User: The target is a c-type cytochrome from Teredinibacter franksiae, possibly just one domain of it, and the binder is a nanobody. Where do they meet?

Target: MNIQHRFLALFFLLSPAIATAQDSALLDNPIDPELLITINDCESCHGKNGVSTDPTTPTIAGYSAFYMENALILLQARGRPCPPVTYPRGPKAGKQTTMCKAVATLDDYSLSELSRYFSEKTFKPAIQTFDPSQVTKGKSLHEKHCQDCHDDGATAGTDSGFLAGQWTPVLRAQLNAFAAGKRPMDADMKIKTNGLKAEEVTALLHFYASFQ

Starting nanobody: QVQLQESGGGLVQAGGSLRLSCAASGSTPLIFAMGWYRQAPGKEREFVAGIFRNGRTEYADSVKGRFTISRDNAKNTVYLQMNSLKPEDTAVYYCAVGDVTGARSSRLKERRYNYWGQGTQVTVSS

Backbone model:
């Protein structure tokens, strides 16, 4: 059995015996080998383990499997904007695609397994510039309008998708798509975000960017 | 838009079984969660069972071990196998369907459902 790694804290006992107690060993959840090409394609844009170094491409590592499966279904149905992107590396480097095209032919099993795979990766906040003078205002707006569902950005796994530490251009593009009606919005999110001014959105984005 | 067609309700003696079906039509690739609610006379509508597209299920405590939910994703159909029925299970049973645009919680009983069936009567006589 080829066991690569787990997200649990590794406590290793050297022994000729078979694997130790669960708390003392981290085991990879193996990917289905039939998905390796698809995972490599995802990572060519989203980065190794889904940690993006491109400000216009989201980190997907550590988002809940529930959130990611819903996002992939919506993309597959073209229910949100899919701007053209170019593969930056890998066998397809230089070719154009969209996220909608990238997921178009995935079956339900593949959507579920890709979502599980990346949900088990460690989220790493983007290292990006932000205006520290806006962080307190952004925090207050987050607490008033966003925190009930998105949490204070403490951990991966929120089912509404956490916001802290994501690339600012990514978050702004999604907020613009929601406001333009090009991405469907949960009714409660619509109520909570209705009437936010452009400068308030900017303060929120600086708050989220301060998580590094 | 999604249309829901429920079937399988009826009259049964206590200890008996029924199987409910609900077919979703209107061809939406966005269907993510399917479930069953029930409403007894004079009571609030309550969650019975739910199932995600990936097969994960939840049940109300009052039906665990007696009811089994399943779905056929290719047919957009959800089933509720109801065994060991009790008079307290007498209610109108509603199919509920949620798409990804209403998906804010992984808890099936806490999520908002976008589409509802007309209901099917289940009557359990003693």
């Amino acid at each position: 059995m080829n066991i690569q790694h787990r997200f649990l804290a590794l406590f290793f006992l050297l022994s000729p015996a078979i694997a130790t107690a669960q708390d003392s060993a981290l085991l990879d959840n193996p990917i289905d080998p039939e998905l390796l090409i698809t995972i490599n394609d995802c990572e060519s844009c989203h980065g190794k383990n889904g940690v993006s170094t491109d400000p216009t491409t989201p980190t997907i590592a550590g988002y809940s499997a529930f959130y990611m499966e819903n996002a992939l279904i919506l993309l597959q149905a073209r229910g949100r904007p899919c701007p053209p992107v170019t593969y930056p590396r890998g066998p397809k480097a230089g070719k154009q695609t969209t996220m909608c095209k990238a997921v178009a032919t995935l079956d339900d099993y593949s959507l579920s397994e890709l979502s599980r795979y990346f949900s088990e990766k460690t989220f790493k906040p983007a290292i990006q510039t932000f205006d520290p003078s806006q962080v307190t205002k952004g925090k207050s707006l987050h607490e008033k309008h966003c925190q009930d569902c998105h949490d204070d950005g403490a951990t991966a796994g929120t089912d509404s998708g956490f916001l802290a530490g994501q690339w600012t251009p990514v978050l702004r593009a999604q907020l613009n798509a929601f406001a333009a009606g090009k991405r469907p919005m949960d009714a409660d999110m619509k109520i909570k975000t209705n009437g936010l001014k452009a400068e308030e959105v900017t303060a929120l984005l600086h708050f989220y960017a301060s998580f590094q | 838009q999604v249309q829901l067609q429920e079937s399988g309700g009826g009259l049964v003696q206590a200890g008996g079984s029924l199987r409910l079906s609900c077919a979703a039509s209107g061809s939406t690739p966005l269907i993510f969660a399917m479930g069953w609610y029930r409403q007894a006379p004079g009571k609030e509508r309550e969650f019975v069972a739910g199932i995600f597209r990936n097969g994960r299920t939840e049940y109300a405590d009052s039906v665990k071990g007696r009811f089994t939910i399943s779905r056929d994703n290719a047919k957009n159909t959800v089933y509720l196998q109801m065994n060991s029925l009790k008079p307290e299970d007498t209610a109108v049973y509603y199919c509920a369907v949620g798409d990804v645009t209403g998906a804010r919680s992984s808890r099936l009983k806490e999520r908002r459902y976008n589409y509802w069936g007309q209901g099917t009567q289940v009557t359990v006589s003693s």

Reply: The site combines a helical surface, including target F66, E69, N70, I73, L74, A77 and D108, with P184 and the acidic D159, D186 and D188. Nanobody numbering is sequential, not by an antibody scheme. The structures and binding effects, however plausible, are predictions rather than measurements.

User: What happens with nanobody swaps F52M and R53S, in CDR2?

Reply: Computed binding goes down sharply. F52 rests against target F66, while R53 lies on target I73 and forms a salt bridge with D108. The variant has no reliable pose. Losing the aromatic ring, the positive charge or both could be responsible.

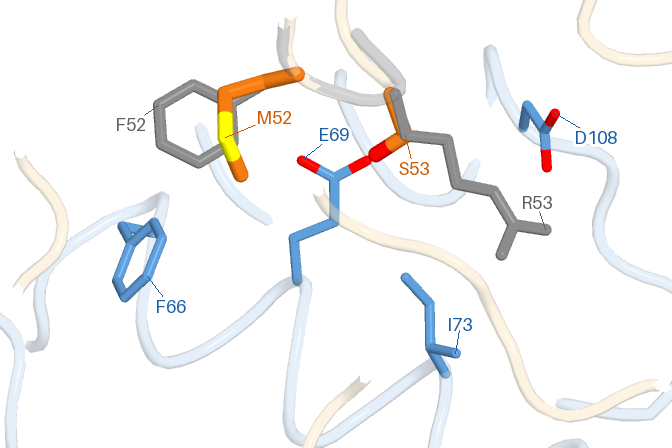
F52M and R53S overlaid on the earlier pose near target F66, I73 and D108, with old side chains gray, new ones orange and target residues blue. The close-ups each come from a single predicted structure, whose polar contacts are dashed; some don't hold up in repeat predictions, and the text doesn't count them.

User: And R53E with S105D?

Reply: Again, computed binding goes far down, and the pose is uncertain. Glutamate would put a negative charge where arginine pairs with target D108. CDR3's S105 only grazes target F66 and D159, but aspartate there might also be repelled.

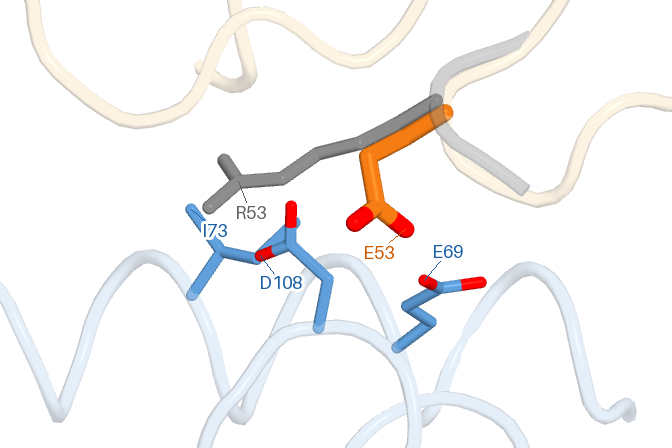
R53E overlaid on the earlier pose near target E69, I73 and D108.

User: What about V100W in CDR3?

Reply: It sends computed binding steeply down. Valine nestles against target N70, I73 and L74, whereas the tryptophan variant cannot be placed confidently. The double ring is probably too bulky for that spot.

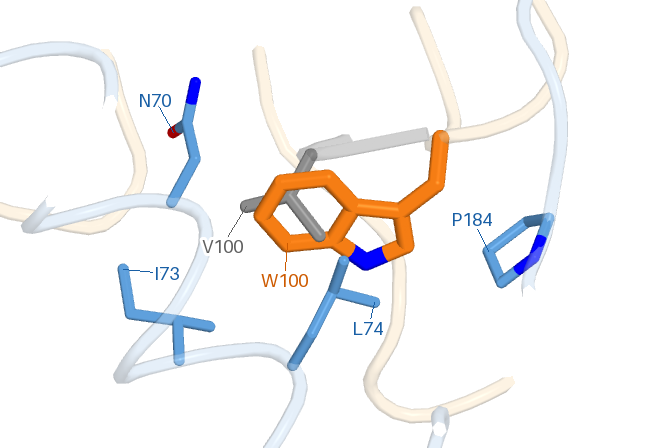
V100W beside target N70, I73, L74 and P184.

User: How do A103D and S106D fare in that loop?

Reply: Computed binding goes down a long way, with no dependable pose. Both original residues touch target F66, and S106 hydrogen-bonds to D159, including a backbone contact. Two new negative charges beside an aromatic ring and an aspartate seem a poor match, though their effects cannot be separated.

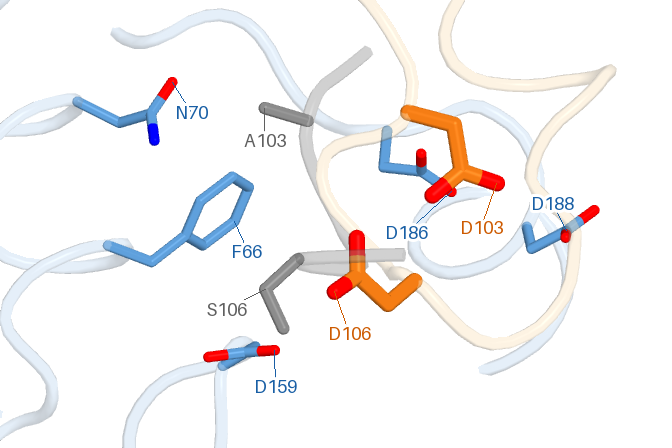
A103D and S106D overlaid on the earlier pose near target F66, D159, D186 and D188.

User: And V100Y?

Reply: Computed binding goes down, though less than with tryptophan. No trustworthy pose replaces valine's fit against target N70, I73 and L74, suggesting that a single ring is also awkward here.

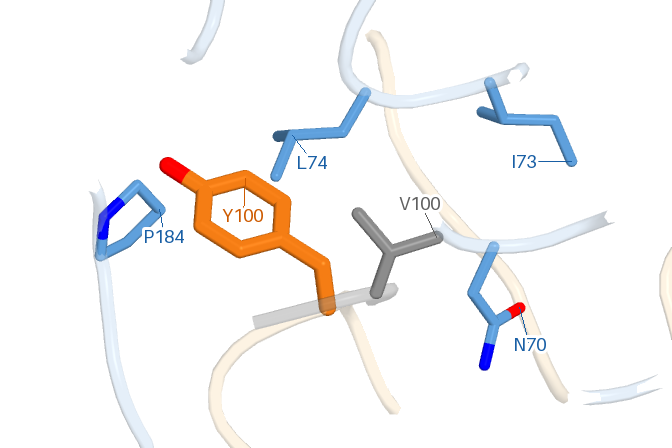
V100Y beside target N70, I73, L74 and P184.

User: What does L30F do in CDR1?

Reply: Down goes computed binding, by a wide margin. Leucine makes nonpolar contact with target L74 and A77, while the variant's placement is unresolved. Phenylalanine is also hydrophobic, so its larger, flat shape is the likelier problem.

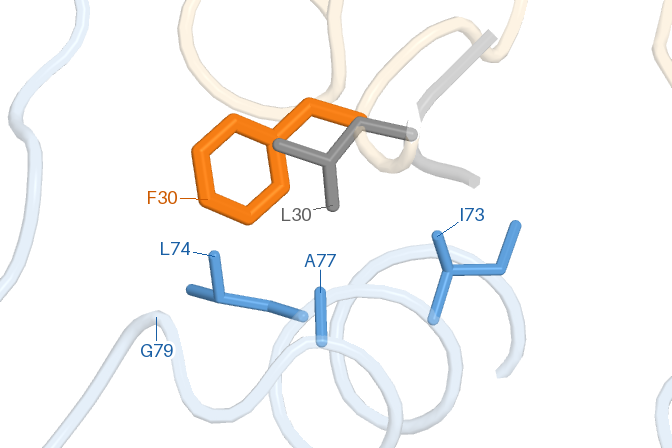
L30F beside target I73, L74 and A77.

User: What about S106V alone?

Reply: This takes computed binding down and leaves the pose in doubt. Serine touches target F66 and hydrogen-bonds to D159. Valine lacks the hydroxyl, so it probably gives up part of that bonding.

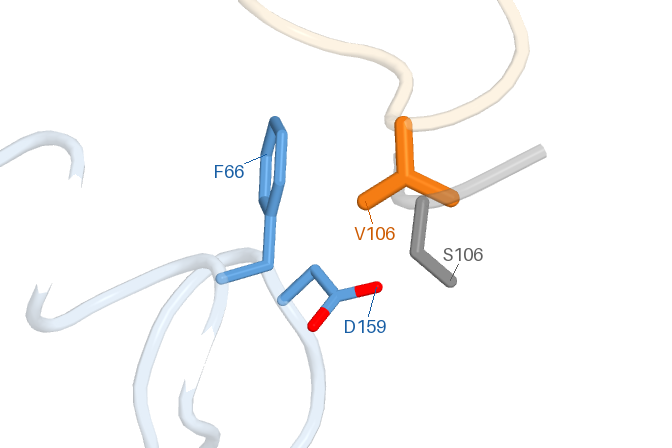
S106V beside target F66 and D159.

User: And L30R with S105Y?

Reply: Computed binding goes down heavily, with no convincing pose. Arginine would bring charge to leucine's nonpolar contact with target L74 and A77. Tyrosine adds bulk where serine just brushes target F66 and D159. Either could be disruptive.

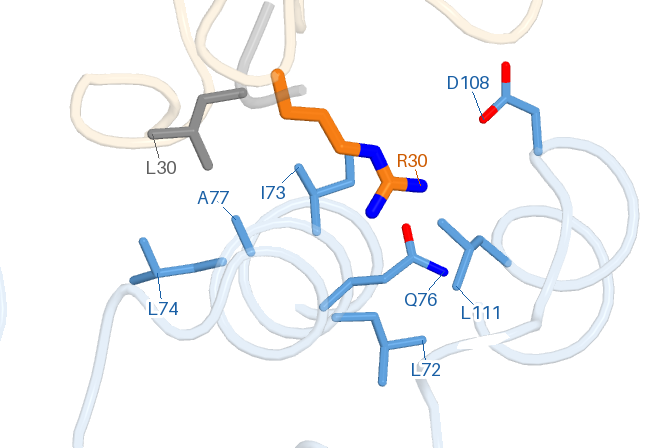
L30R overlaid on the earlier pose near target I73, L74, A77 and D108.

User: How does N54Y fare in CDR2?

Reply: Computed binding holds about steady. Asparagine skims target E69 and S112, whereas tyrosine leans on E69. Meanwhile, nanobody framework residue N73 loses its hydrogen bond to target D108, perhaps cancelling the gain. The working design is still the starting sequence.

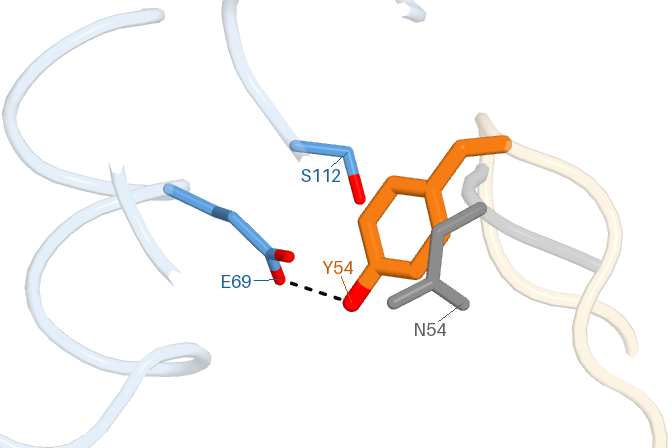
N54Y beside target E69 and S112.

User: What about V100L?

Reply: Computed binding goes down markedly, and no firm pose emerges. Leucine is only one carbon larger, but it branches farther from the backbone. Valine's compact shape seems to matter against target N70, I73 and L74.

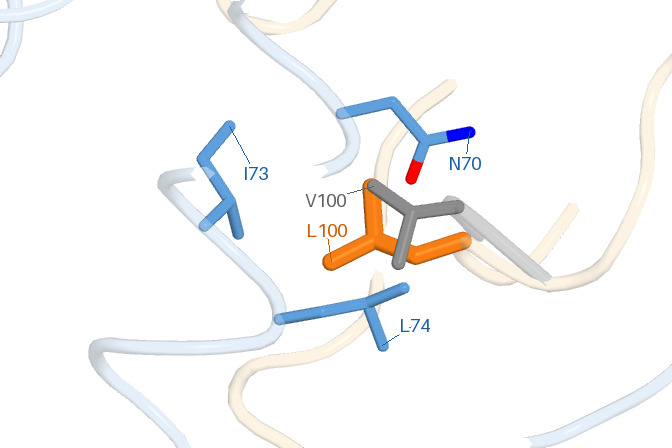
V100L beside target N70, I73 and L74.

User: And L30I with F32M, both in CDR1?

Reply: Computed binding is essentially unchanged. Isoleucine keeps target A77 and trades L74 for I73. Methionine keeps target N70 and I73 but gives up phenylalanine's contacts with F66 and E69. Nanobody R53 packs less against target D108, N73 loses its bond to it, and V100 loses target N70. Remaining hydrophobic contact may suffice, but the pair is not kept.

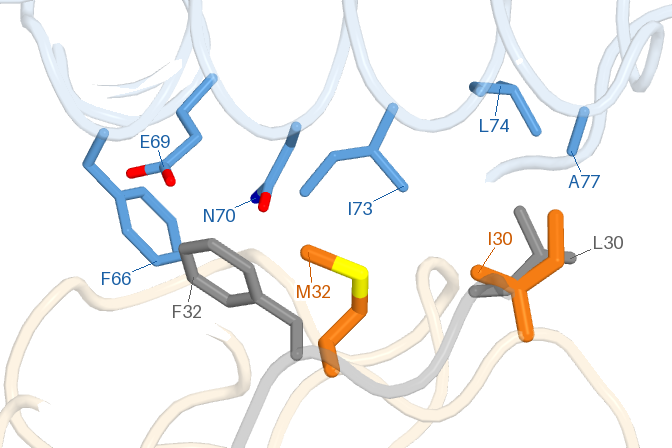
L30I and F32M beside target F66, E69, N70, I73, L74 and A77.

User: What does R111Y do in CDR3?

Reply: Computed binding goes up, making this variant the working design. Both arginine and tyrosine only graze target F66. Nanobody V100 gains target P184, but F32 loses target F66 and E69, and R53 packs less against D108 while keeping its salt bridge. These contacts do not explain the improvement.

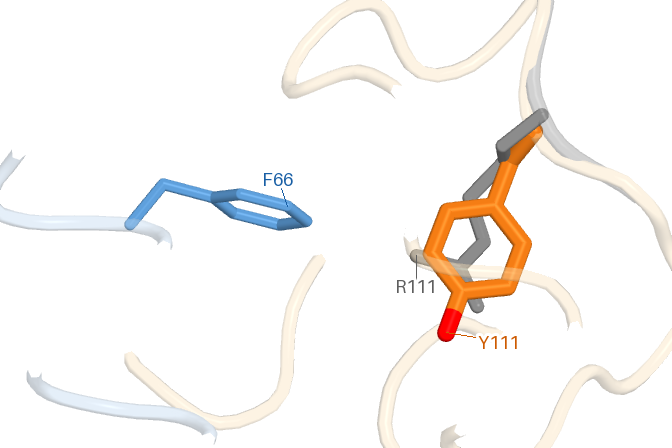
R111Y beside target F66.

User: On that design, what about A103T and R104W?

Reply: Together they push computed binding far down, without a credible pose. Threonine may crowd alanine's contact with target F66. R104 lies against target D186 and forms a salt bridge with D188, which tryptophan cannot do. Neither swap can be blamed alone.

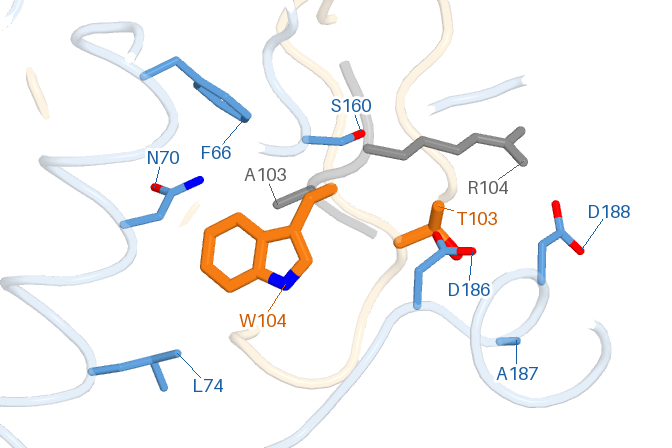
A103T and R104W overlaid on the earlier pose near target F66, D186 and D188.

User: And R53S with V100F?

Reply: Computed binding goes down severely, and the arrangement is uncertain. Serine cannot keep arginine's salt bridge to target D108 and is probably too short to reach I73. Phenylalanine enlarges a valine now touching target L74 and P184. Both explanations fit earlier variants.

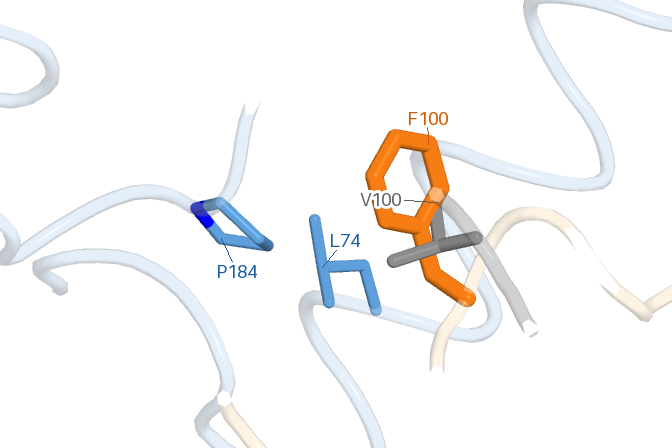
V100F beside target L74 and P184.

User: What happens with F32Y?

Reply: Computed binding goes up substantially, and the swap joins the working design. Phenylalanine touches target N70 and I73; tyrosine also reaches F66 and E69, hydrogen-bonding to E69. Nanobody R53 regains packing on target D108, and V100 trades target P184 for N70 and I73. The added hydroxyl likely anchors the ring while preserving its nonpolar contact.

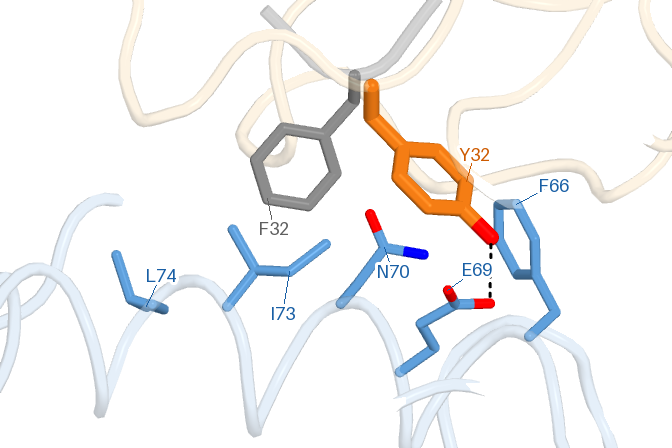
F32Y beside target F66, E69, N70, I73 and L74.

User: How about P29A in CDR1 with T101I in CDR3?

Reply: Up goes computed binding, so both are carried forward. Proline brushes target I73, and alanine lightly touches both I73 and A77. Isoleucine, like threonine, rests on target P184. A more hydrophobic partner may suit that proline ring, or alanine may relax CDR1; the credit cannot be divided.

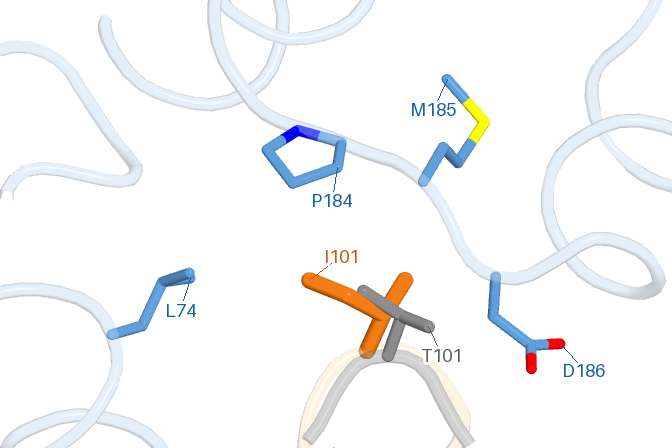
T101I beside target L74, P184, M185 and D186.

User: And L30V with I101F?

Reply: That pair brings computed binding down. Leucine now sits firmly against target I73, L74 and A77, which the shorter valine hardly reaches. Phenylalanine keeps isoleucine's contact with target P184 and adds L74 and M185. The loss at position 30 may outweigh that gain, or the ring may itself fit poorly. The working design stays as it is.

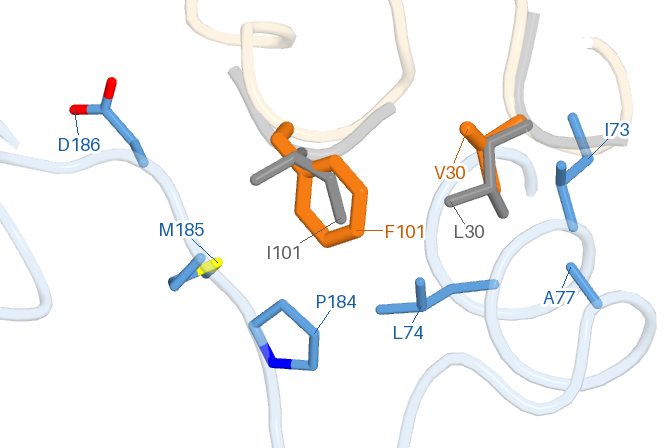
L30V and I101F beside target I73, L74, A77, P184 and M185.

User: Which design is best overall?

Reply: The one carrying P29A, F32Y, T101I and R111Y. Its computed binding is far above the start's, and its interface is predicted confidently.

Final nanobody: QVQLQESGGGLVQAGGSLRLSCAASGSTALIYAMGWYRQAPGKEREFVAGIFRNGRTEYADSVKGRFTISRDNAKNTVYLQMNSLKPEDTAVYYCAVGDVIGARSSRLKEYRYNYWGQGTQVTVSS

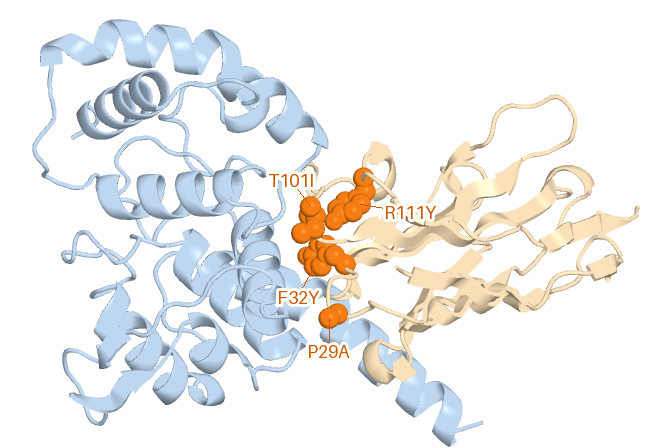
The final complex, with the target pale blue, the nanobody pale orange and side chains differing from the start as orange spheres.

User: What does this target want from a binder?

Reply: The predictions favor well-fitted hydrophobic side chains on the helical surface. Nanobody L30 covers target I73, L74 and A77, and compact V100 meets N70, I73 and L74. Nanobody Y32 combines ring packing with a hydrogen bond to target E69, which N54 also bonds in the final model. Nanobody F52, A103 and Y111 gather around target F66, while I101 covers P184.

Around that core, they favor positive charges and hydrogen-bond donors facing the target's aspartates: nanobody R53 and N73 for D108, S106 for D159, and R104 and R112 for D186 and D188.

They disfavor enlarging nanobody V100, putting phenylalanine at position 30 and replacing S106 with valine. Evidence from paired swaps also argues, less firmly, against shortening L30, removing R53 or R104, and adding negative charge near the target's acidic residues.